Fitting a helical minibinder to a VPS37 domain

A tryptophan near the C-terminal end of the target marked one end of the binding site, which ran from there along a helical face of leucines, valine and charged side chains. The target was the VPS37 C-terminal domain-containing protein of Auriculariopsis ampla, possibly a single domain of it.

Target sequence: MCPACAERDCDLARAYPMQASLVQELLQLEEQLRLTQEQYELEKSVLANLREATSSWETAKAQGKTISEWNEEWFNAGGA

Starting minibinder: SRMMRLKNRLVAQGLEELRPVSAKDRAKAIVKIVSKGHHAMLQLAEKLGKSPEVAISLMLQAAFQLFRKSEANDKANQ

Predicted starting complex, target first:
Amino acid sequence: MCPACAERDCDLARAYPMQASLVQELLQLEEQLRLTQEQYELEKSVLANLREATSSWETAKAQGKTISEWNEEWFNAGGA
Amino acid sequence: SRMMRLKNRLVAQGLEELRPVSAKDRAKAIVKIVSKGHHAMLQLAEKLGKSPEVAISLMLQAAFQLFRKSEANDKANQ
């Protein structure tokens, strides 16, 4: 809640430097949270992709395929 | 180790591929780079008798290194 109903607007000039500093701190924190979320989503995407590819290879290996044969099939099936 | 050297080579090559990529598209590009390199890492792990989890761990490290290093390069070039 903003305490500046009647009295609040009269102190804006004194509050501006502190509000600007707090806004800068909040923007920096927001950027840190955004970067952390990006890393988390990257980890999820990479890990899911790598586990899918590894499982596909283990199946192909059990079928007697070479890694070169599996790689050709995997890229042709769009497994990126 | 040989697997670590392969990971480092993939990171170096991937950073060059990421140079023209905007920050917005970087994560998708990293996933593609790492997915392509995973084939070679799985082959090396099989040759060395290492579990596929070792290959996954190293390729995850590569993804984080690509993300962190490409972000640092953007700051250095501003």

That tryptophan, target Trp70, met the binder's second helix, while the binder's third helix followed the target from Thr54 to Leu35. All structures and outcomes here were computed predictions, not measurements. Each round mutated the parent, meaning the best binder up to that point.

In round 1, Leu60Ala ranked about the same as the parent and was not kept. The leucine, in the third helix, had rested against target Glu43 and Val46, whereas alanine only grazed Val46 and Leu50. The lost packing apparently counted for little.

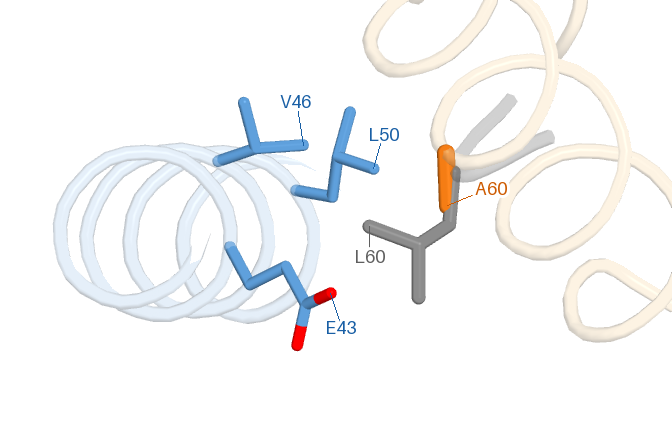
Leu60Ala, with the old side chain in gray, the new one in orange, and target Glu43, Val46 and Leu50 in blue. Dashes in these pictures mark polar contacts in a single prediction; some don't hold up in repeat predictions, and the text doesn't count them.

Round 2 tried His39Pro, which ranked worse. This second-helix histidine had lain against target Trp70 and Asn71, and the variant could not be placed reliably on the target. With no new contacts to inspect, the cause remained uncertain, and histidine stayed.

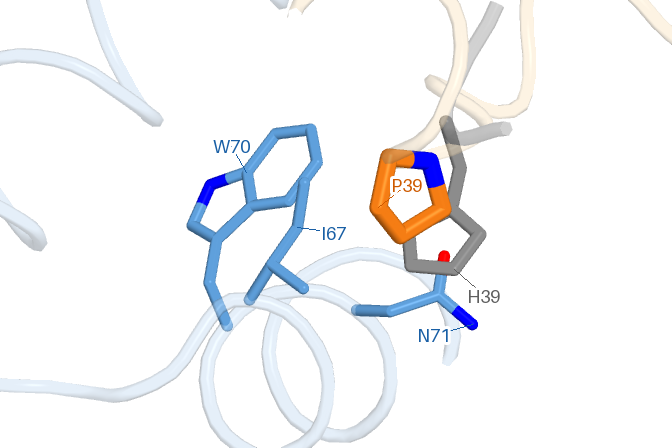
His39Pro laid onto the parent's pose, beside target Ile67, Trp70 and Asn71.

Pro52Ser+Ile56His, in round 3, ranked worse and was dropped. In the third helix, Pro52 had touched target Thr54, and Ile56 had covered target Leu50, Arg51 and Thr54. No dependable complex emerged. Polar replacements probably suited this patch poorly, though neither could be blamed alone.

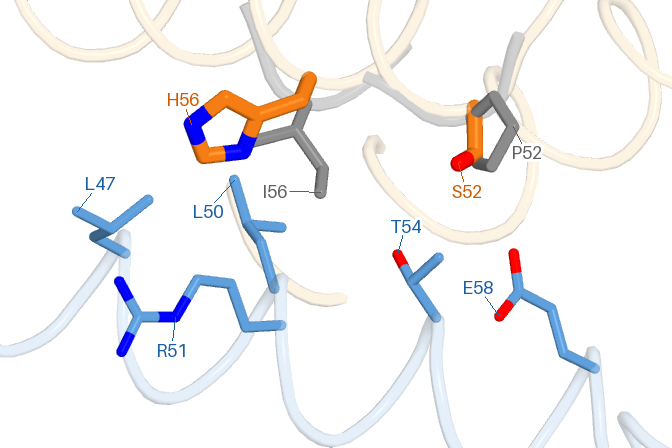
Pro52Ser+Ile56His overlaid on the parent's pose, with target Leu47, Leu50, Arg51, Thr54 and Glu58.

In round 4, His39Tyr ranked level with the parent, which was retained. Tyrosine kept the contacts with target Trp70 and Asn71 and reached Ile67 as well, while binder Glu71 came near the like charge of target Glu38. The larger ring fitted without net benefit.

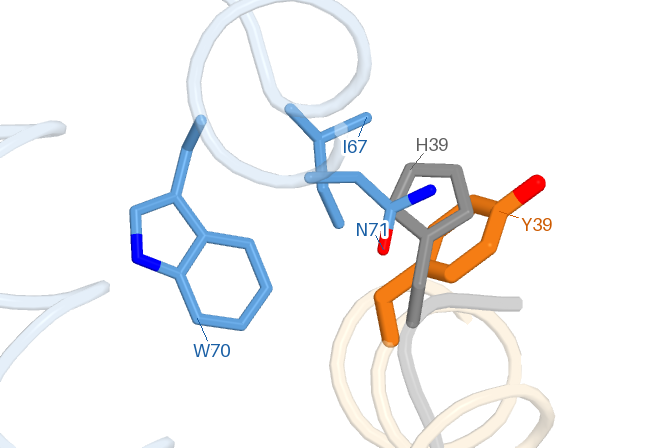
His39Tyr beside target Ile67, Trp70 and Asn71.

Round 5 introduced Leu42Gln+Glu46Asn, and the pair ranked worse. On the second helix, binder Leu42 had nestled against target Thr54, Trp57 and Trp70, and Glu46 had formed a salt bridge with target Lys61. The variant lacked a credible placement and was discarded. Putting an amide against the tryptophans, removing the charge, or both could have been responsible.

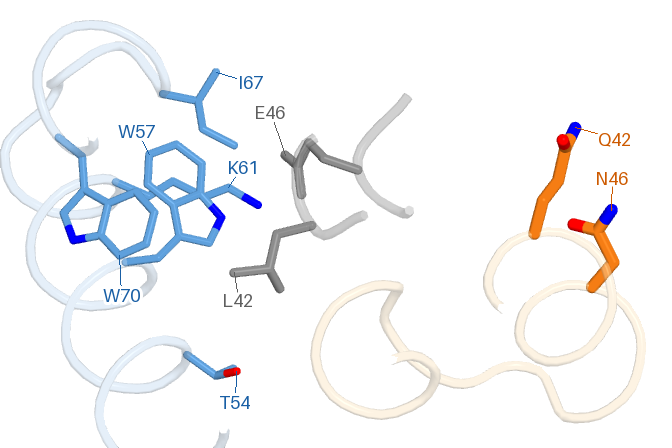
Leu42Gln+Glu46Asn laid onto the parent's pose, with target Thr54, Trp57, Lys61 and Trp70.

Phe64Arg ranked better in round 6 and became the parent. The third-helix phenylalanine had pressed a nonpolar ring against target Glu43. Arginine preserved that contact and added a salt bridge, the likely source of the gain. Elsewhere, binder His39 gained a hydrogen bond to target Trp74, binder Glu46 lost its packing against target Lys61, and binder Glu71 approached target Glu38.

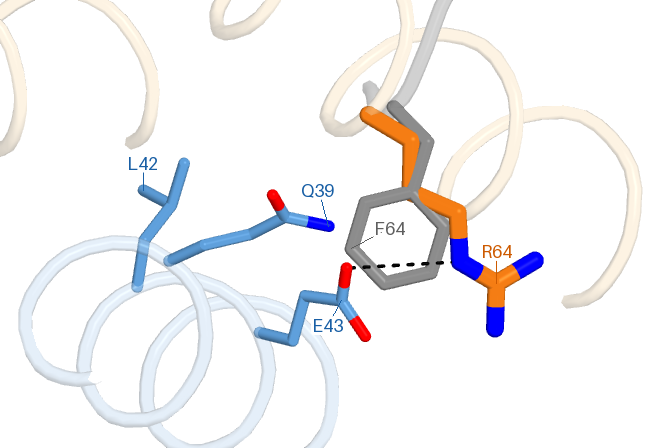
Phe64Arg with target Gln39, Leu42 and Glu43.

In round 7, Ala27Ser+Arg68Thr ranked better, and both mutations were carried forward. Ala27, in the second helix, had brushed target Leu42, and serine lightly touched target Glu38 too. At position 68 in the third helix, both side chains only skimmed target Gln39. Binder His39 lost its bond to target Trp74. These small changes did not explain the improvement.

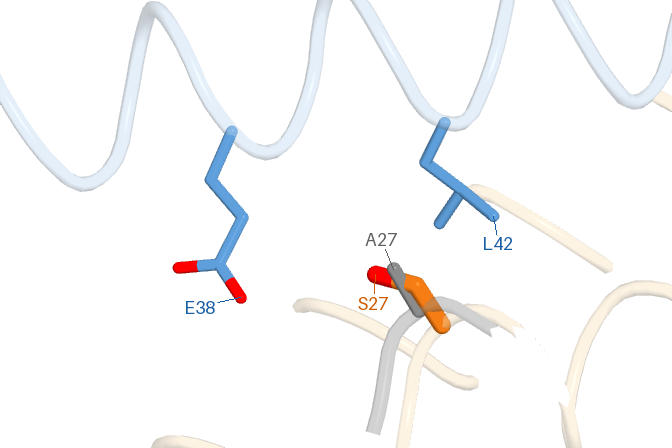
Ala27Ser beside target Glu38 and Leu42.

Round 8 combined Ser35Ala+His39Pro, which ranked better and gave the next parent. Position 35, in the second helix, exchanged a hydrogen bond to target Asn49 for nonpolar contact with target Phe75. Proline stayed against target Trp70 and Asn71, giving up histidine's hydrogen bond to Asn71 and its contacts with Trp74 and Phe75. Because His39Pro alone had ranked worse in round 2, its effect seemed to depend on context, whether the alanine one turn away or the mutations adopted in between.

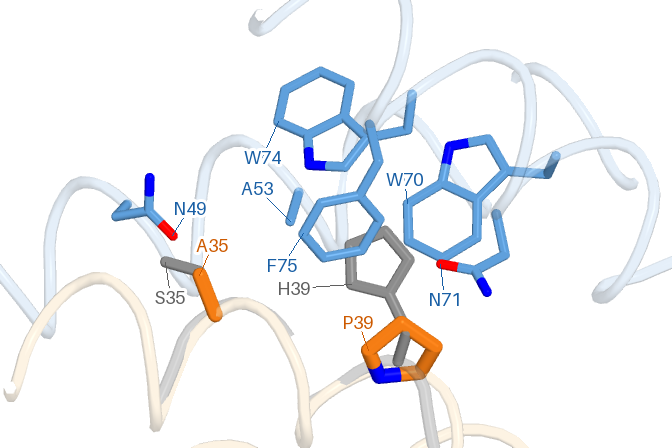
Ser35Ala+His39Pro among target Asn49, Ala53, Trp70, Asn71, Trp74 and Phe75.

Ser27Met, in round 9, ranked far worse and was rejected. Serine had made only glancing contact with target Glu38 and Leu42, yet with methionine no trustworthy complex was predicted. The position probably had too little room for a long side chain.

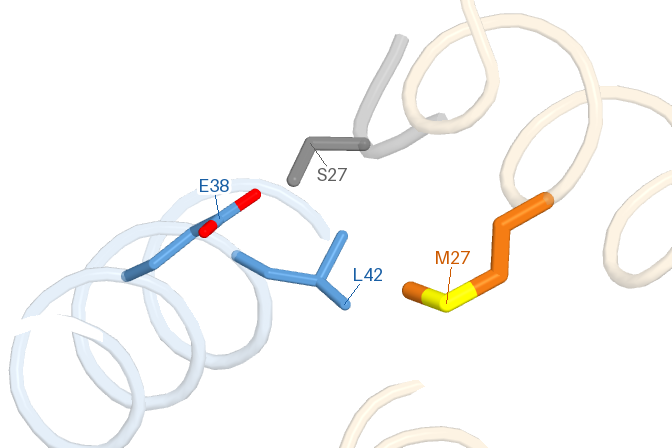
Ser27Met overlaid on the parent's pose, near target Glu38 and Leu42.

Round 10 tested Ser27Trp, and it ranked far worse. Tryptophan replaced serine's light contacts with packing against target Leu42, but the binder shifted on the target. This again suggested crowding, and serine remained.

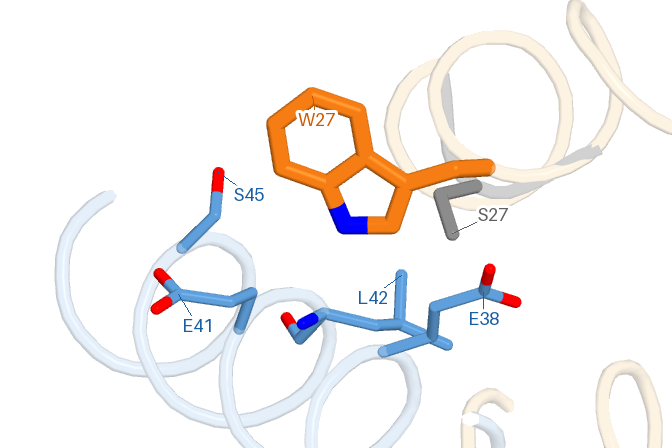
Ser27Trp with target Glu38, Glu41, Leu42 and Ser45.

With Arg64Tyr, round 11 ranked far worse, so arginine stayed. Neutral tyrosine could not replace the salt bridge to target Glu43, and the variant had no reliable placement. Both aromatic residues thus trailed arginine, consistent with a preference for positive charge, although the starting design had docked with phenylalanine here.

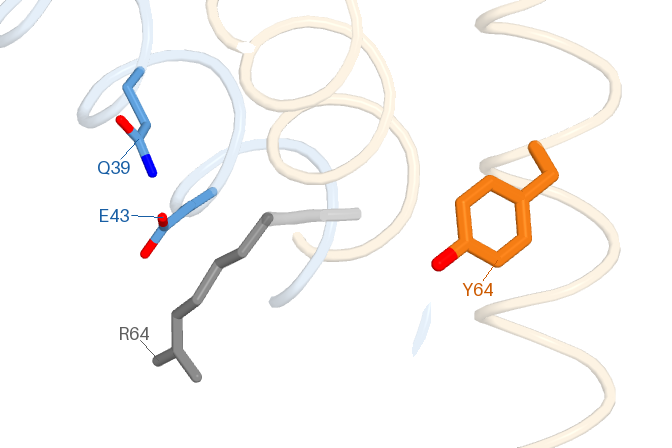
Arg64Tyr laid onto the parent's pose, beside target Gln39 and Glu43.

In round 12, Gln43Lys+Glu53Trp ranked far worse and was set aside. Lysine, in the second helix, met target Ile67 as glutamine had, and position 53, in the third, had no consistent target contact before or after. The binder moved, but the contacts did not reveal why.

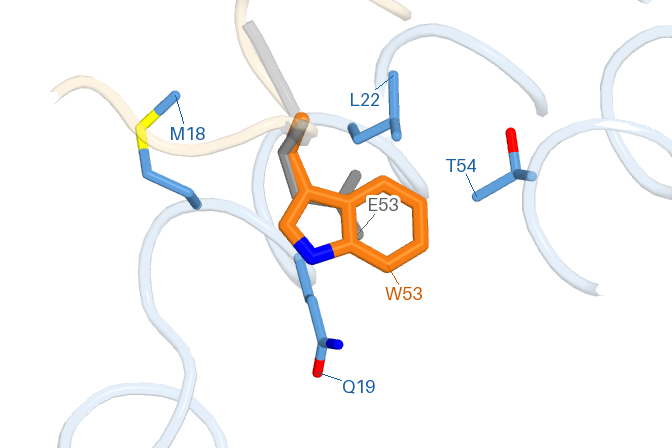
Glu53Trp with the parent binder laid onto the new pose, showing target Met18, Gln19, Leu22 and Thr54.

Glu71Val ranked better in round 13 and was adopted. The third-helix glutamate had leaned on target Leu35 while holding its negative charge near target Glu38. Valine kept the leucine contact and presumably relieved the repulsion. In addition, binder Arg26 formed a salt bridge with target Glu38, and binder Phe67 reached target Leu35.

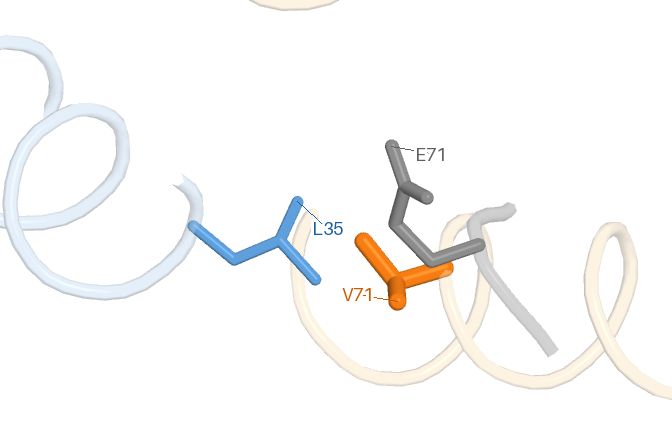
Glu71Val beside target Leu35.

Round 14 brought Pro52Arg+Phe67Leu, which ranked far worse and left the parent unchanged. Arginine traded proline's contact with target Thr54 for a salt bridge to target Glu58. Leucine still met target Glu38, Gln39 and Leu42 but fell short of Leu35, and binder Ile56 came away from target Arg51 and Thr54. The new charge pair apparently could not offset the lost packing, though the two mutations were not separated.

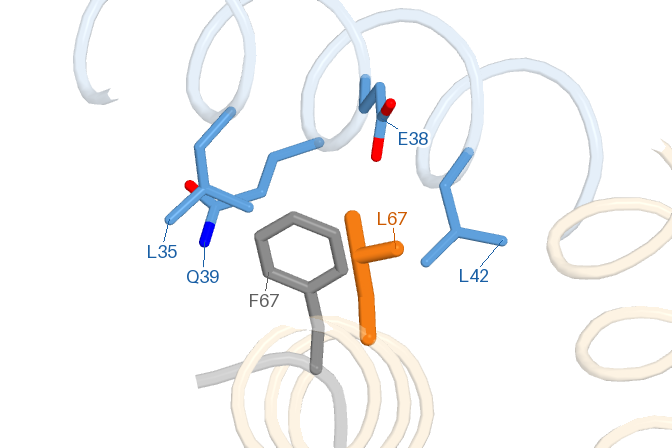
Phe67Leu among target Leu35, Glu38, Gln39 and Leu42.

Leu42Ile+Thr68Leu ranked about even with the parent in round 15 and was not retained. Isoleucine held on to target Trp57 and Trp70 and exchanged Thr54 for Ile67, which binder Pro39 ceased to touch. Leucine at 68, like threonine, hardly reached target Gln39. Keeping a hydrophobic side chain against the tryptophans seemed sufficient.

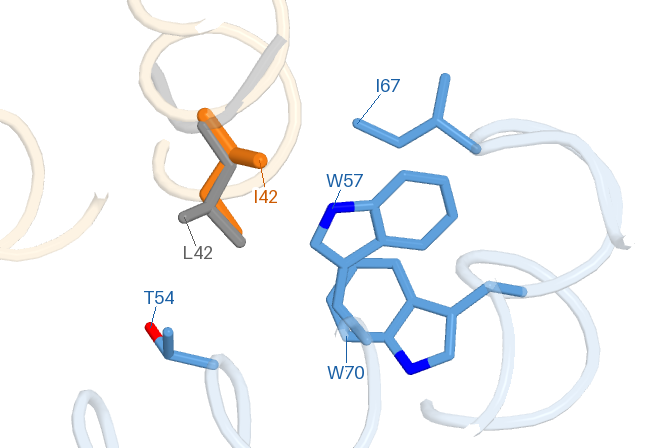
Leu42Ile with target Thr54, Trp57, Ile67 and Trp70.

In round 16, Glu46Tyr ranked far worse, and glutamate stayed. The salt bridge to target Lys61 gave way to a faint contact, and the binder shifted, parting its Pro39 from target Ile67 and its Ile56 from target Thr54. The charge pair probably helped hold the helices in register, a reading compatible with round 5.

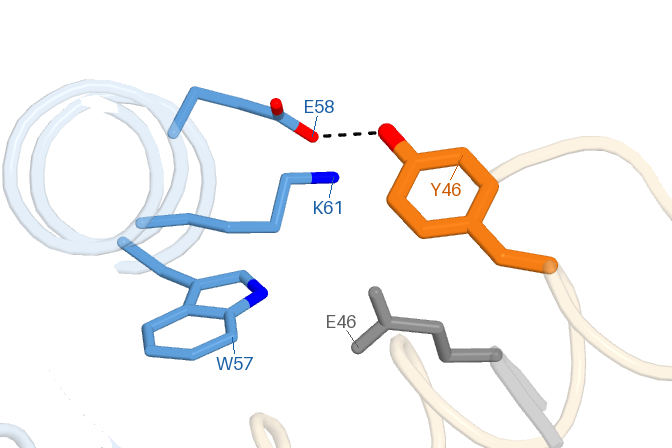
Glu46Tyr near target Trp57, Glu58 and Lys61.

Ser27Asn, in round 17, ranked much the same, and serine was kept. In this parent, serine hydrogen-bonded to target Glu38 and lay against target Leu42. Asparagine maintained that packing and bonded to the Glu38 backbone, while binder Arg26 lost its salt bridge. A compact polar residue appeared to fit where methionine and tryptophan had not.

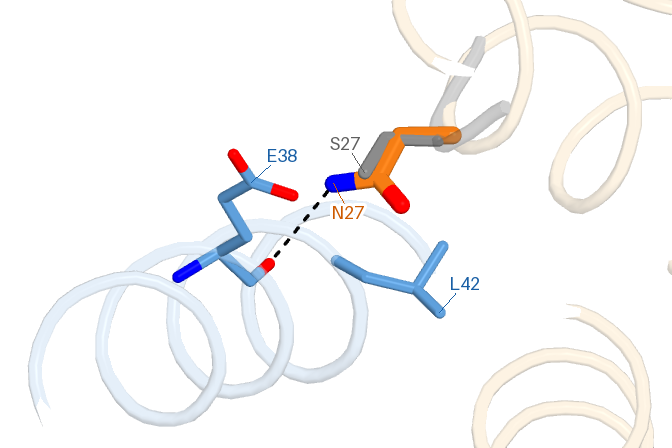
Ser27Asn beside target Glu38 and Leu42.

Round 18 tried Gln43Lys+Ala63Trp, which ranked far worse and was discarded. Binder Gln43 had touched target Ile67, and Ala63, in the third helix, had sat against target Val46. The variant yielded no convincing complex. Tryptophan may have overfilled the alanine's space, but Gln43Lys, also present in round 12, could not be excluded.

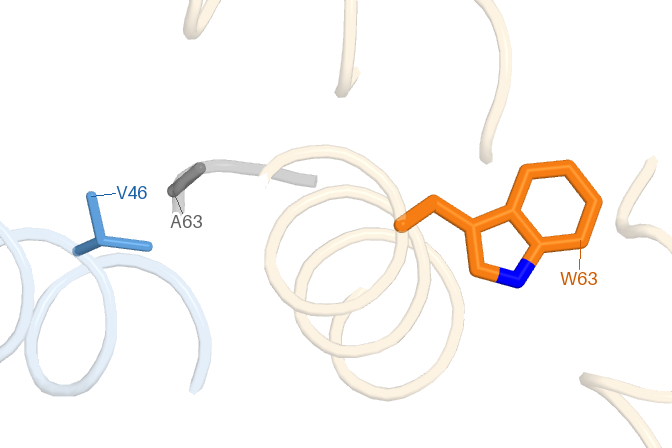
Ala63Trp overlaid on the parent's pose, beside target Val46.

The best design was therefore the parent from round 13, carrying Ala27Ser+Ser35Ala+His39Pro+Phe64Arg+Arg68Thr+Glu71Val. It ranked far better than the start, and its interface was predicted with confidence.

Final sequence: SRMMRLKNRLVAQGLEELRPVSAKDRSKAIVKIVAKGHPAMLQLAEKLGKSPEVAISLMLQAARQLFTKSVANDKANQ

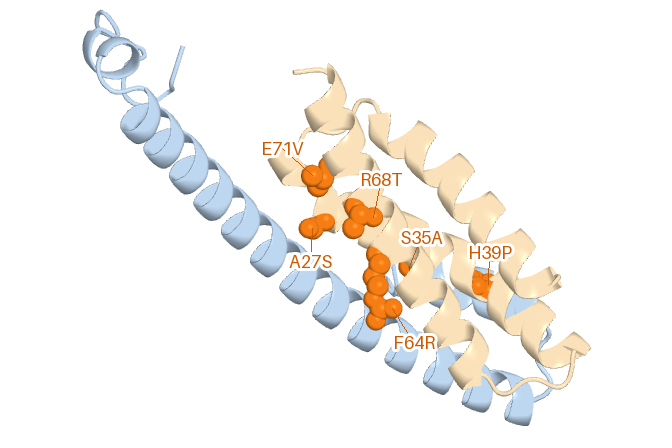
The whole final complex, with the target in pale blue, the binder in pale orange, and side chains that differ from the start as orange spheres.

The predictions favored a largely nonpolar binder face spread over two helices. On the second, binder Ile30 and Val34 met target Leu42 and Leu50, leucine or isoleucine at 42 lay against target Trp57 and Trp70, and Pro39 met Trp70 in a design that also carried Ala35. On the third, binder Pro52, Ile56, Met59 and Ala63 covered the target from Thr54 to Val46, and binder Phe67 and Val71 shared target Leu35. Binder positions 60 and 68 appeared more tolerant.

Around this face, the predictions favored matched charges: arginine at 64 for target Glu43, glutamate at 46 for target Lys61, and an uncharged valine at 71 near target Glu38, which paired with binder Arg26. Binder position 27 suited a compact residue such as serine or asparagine. The predictions disfavored bulk at 27 and aromatic replacements for the charges at 46 and 64. Less certainly, because the mutations came in pairs, they also disfavored polar residues at 42, 52 and 56, lysine at 43, tryptophan at 53 or 63, and a smaller side chain at 67.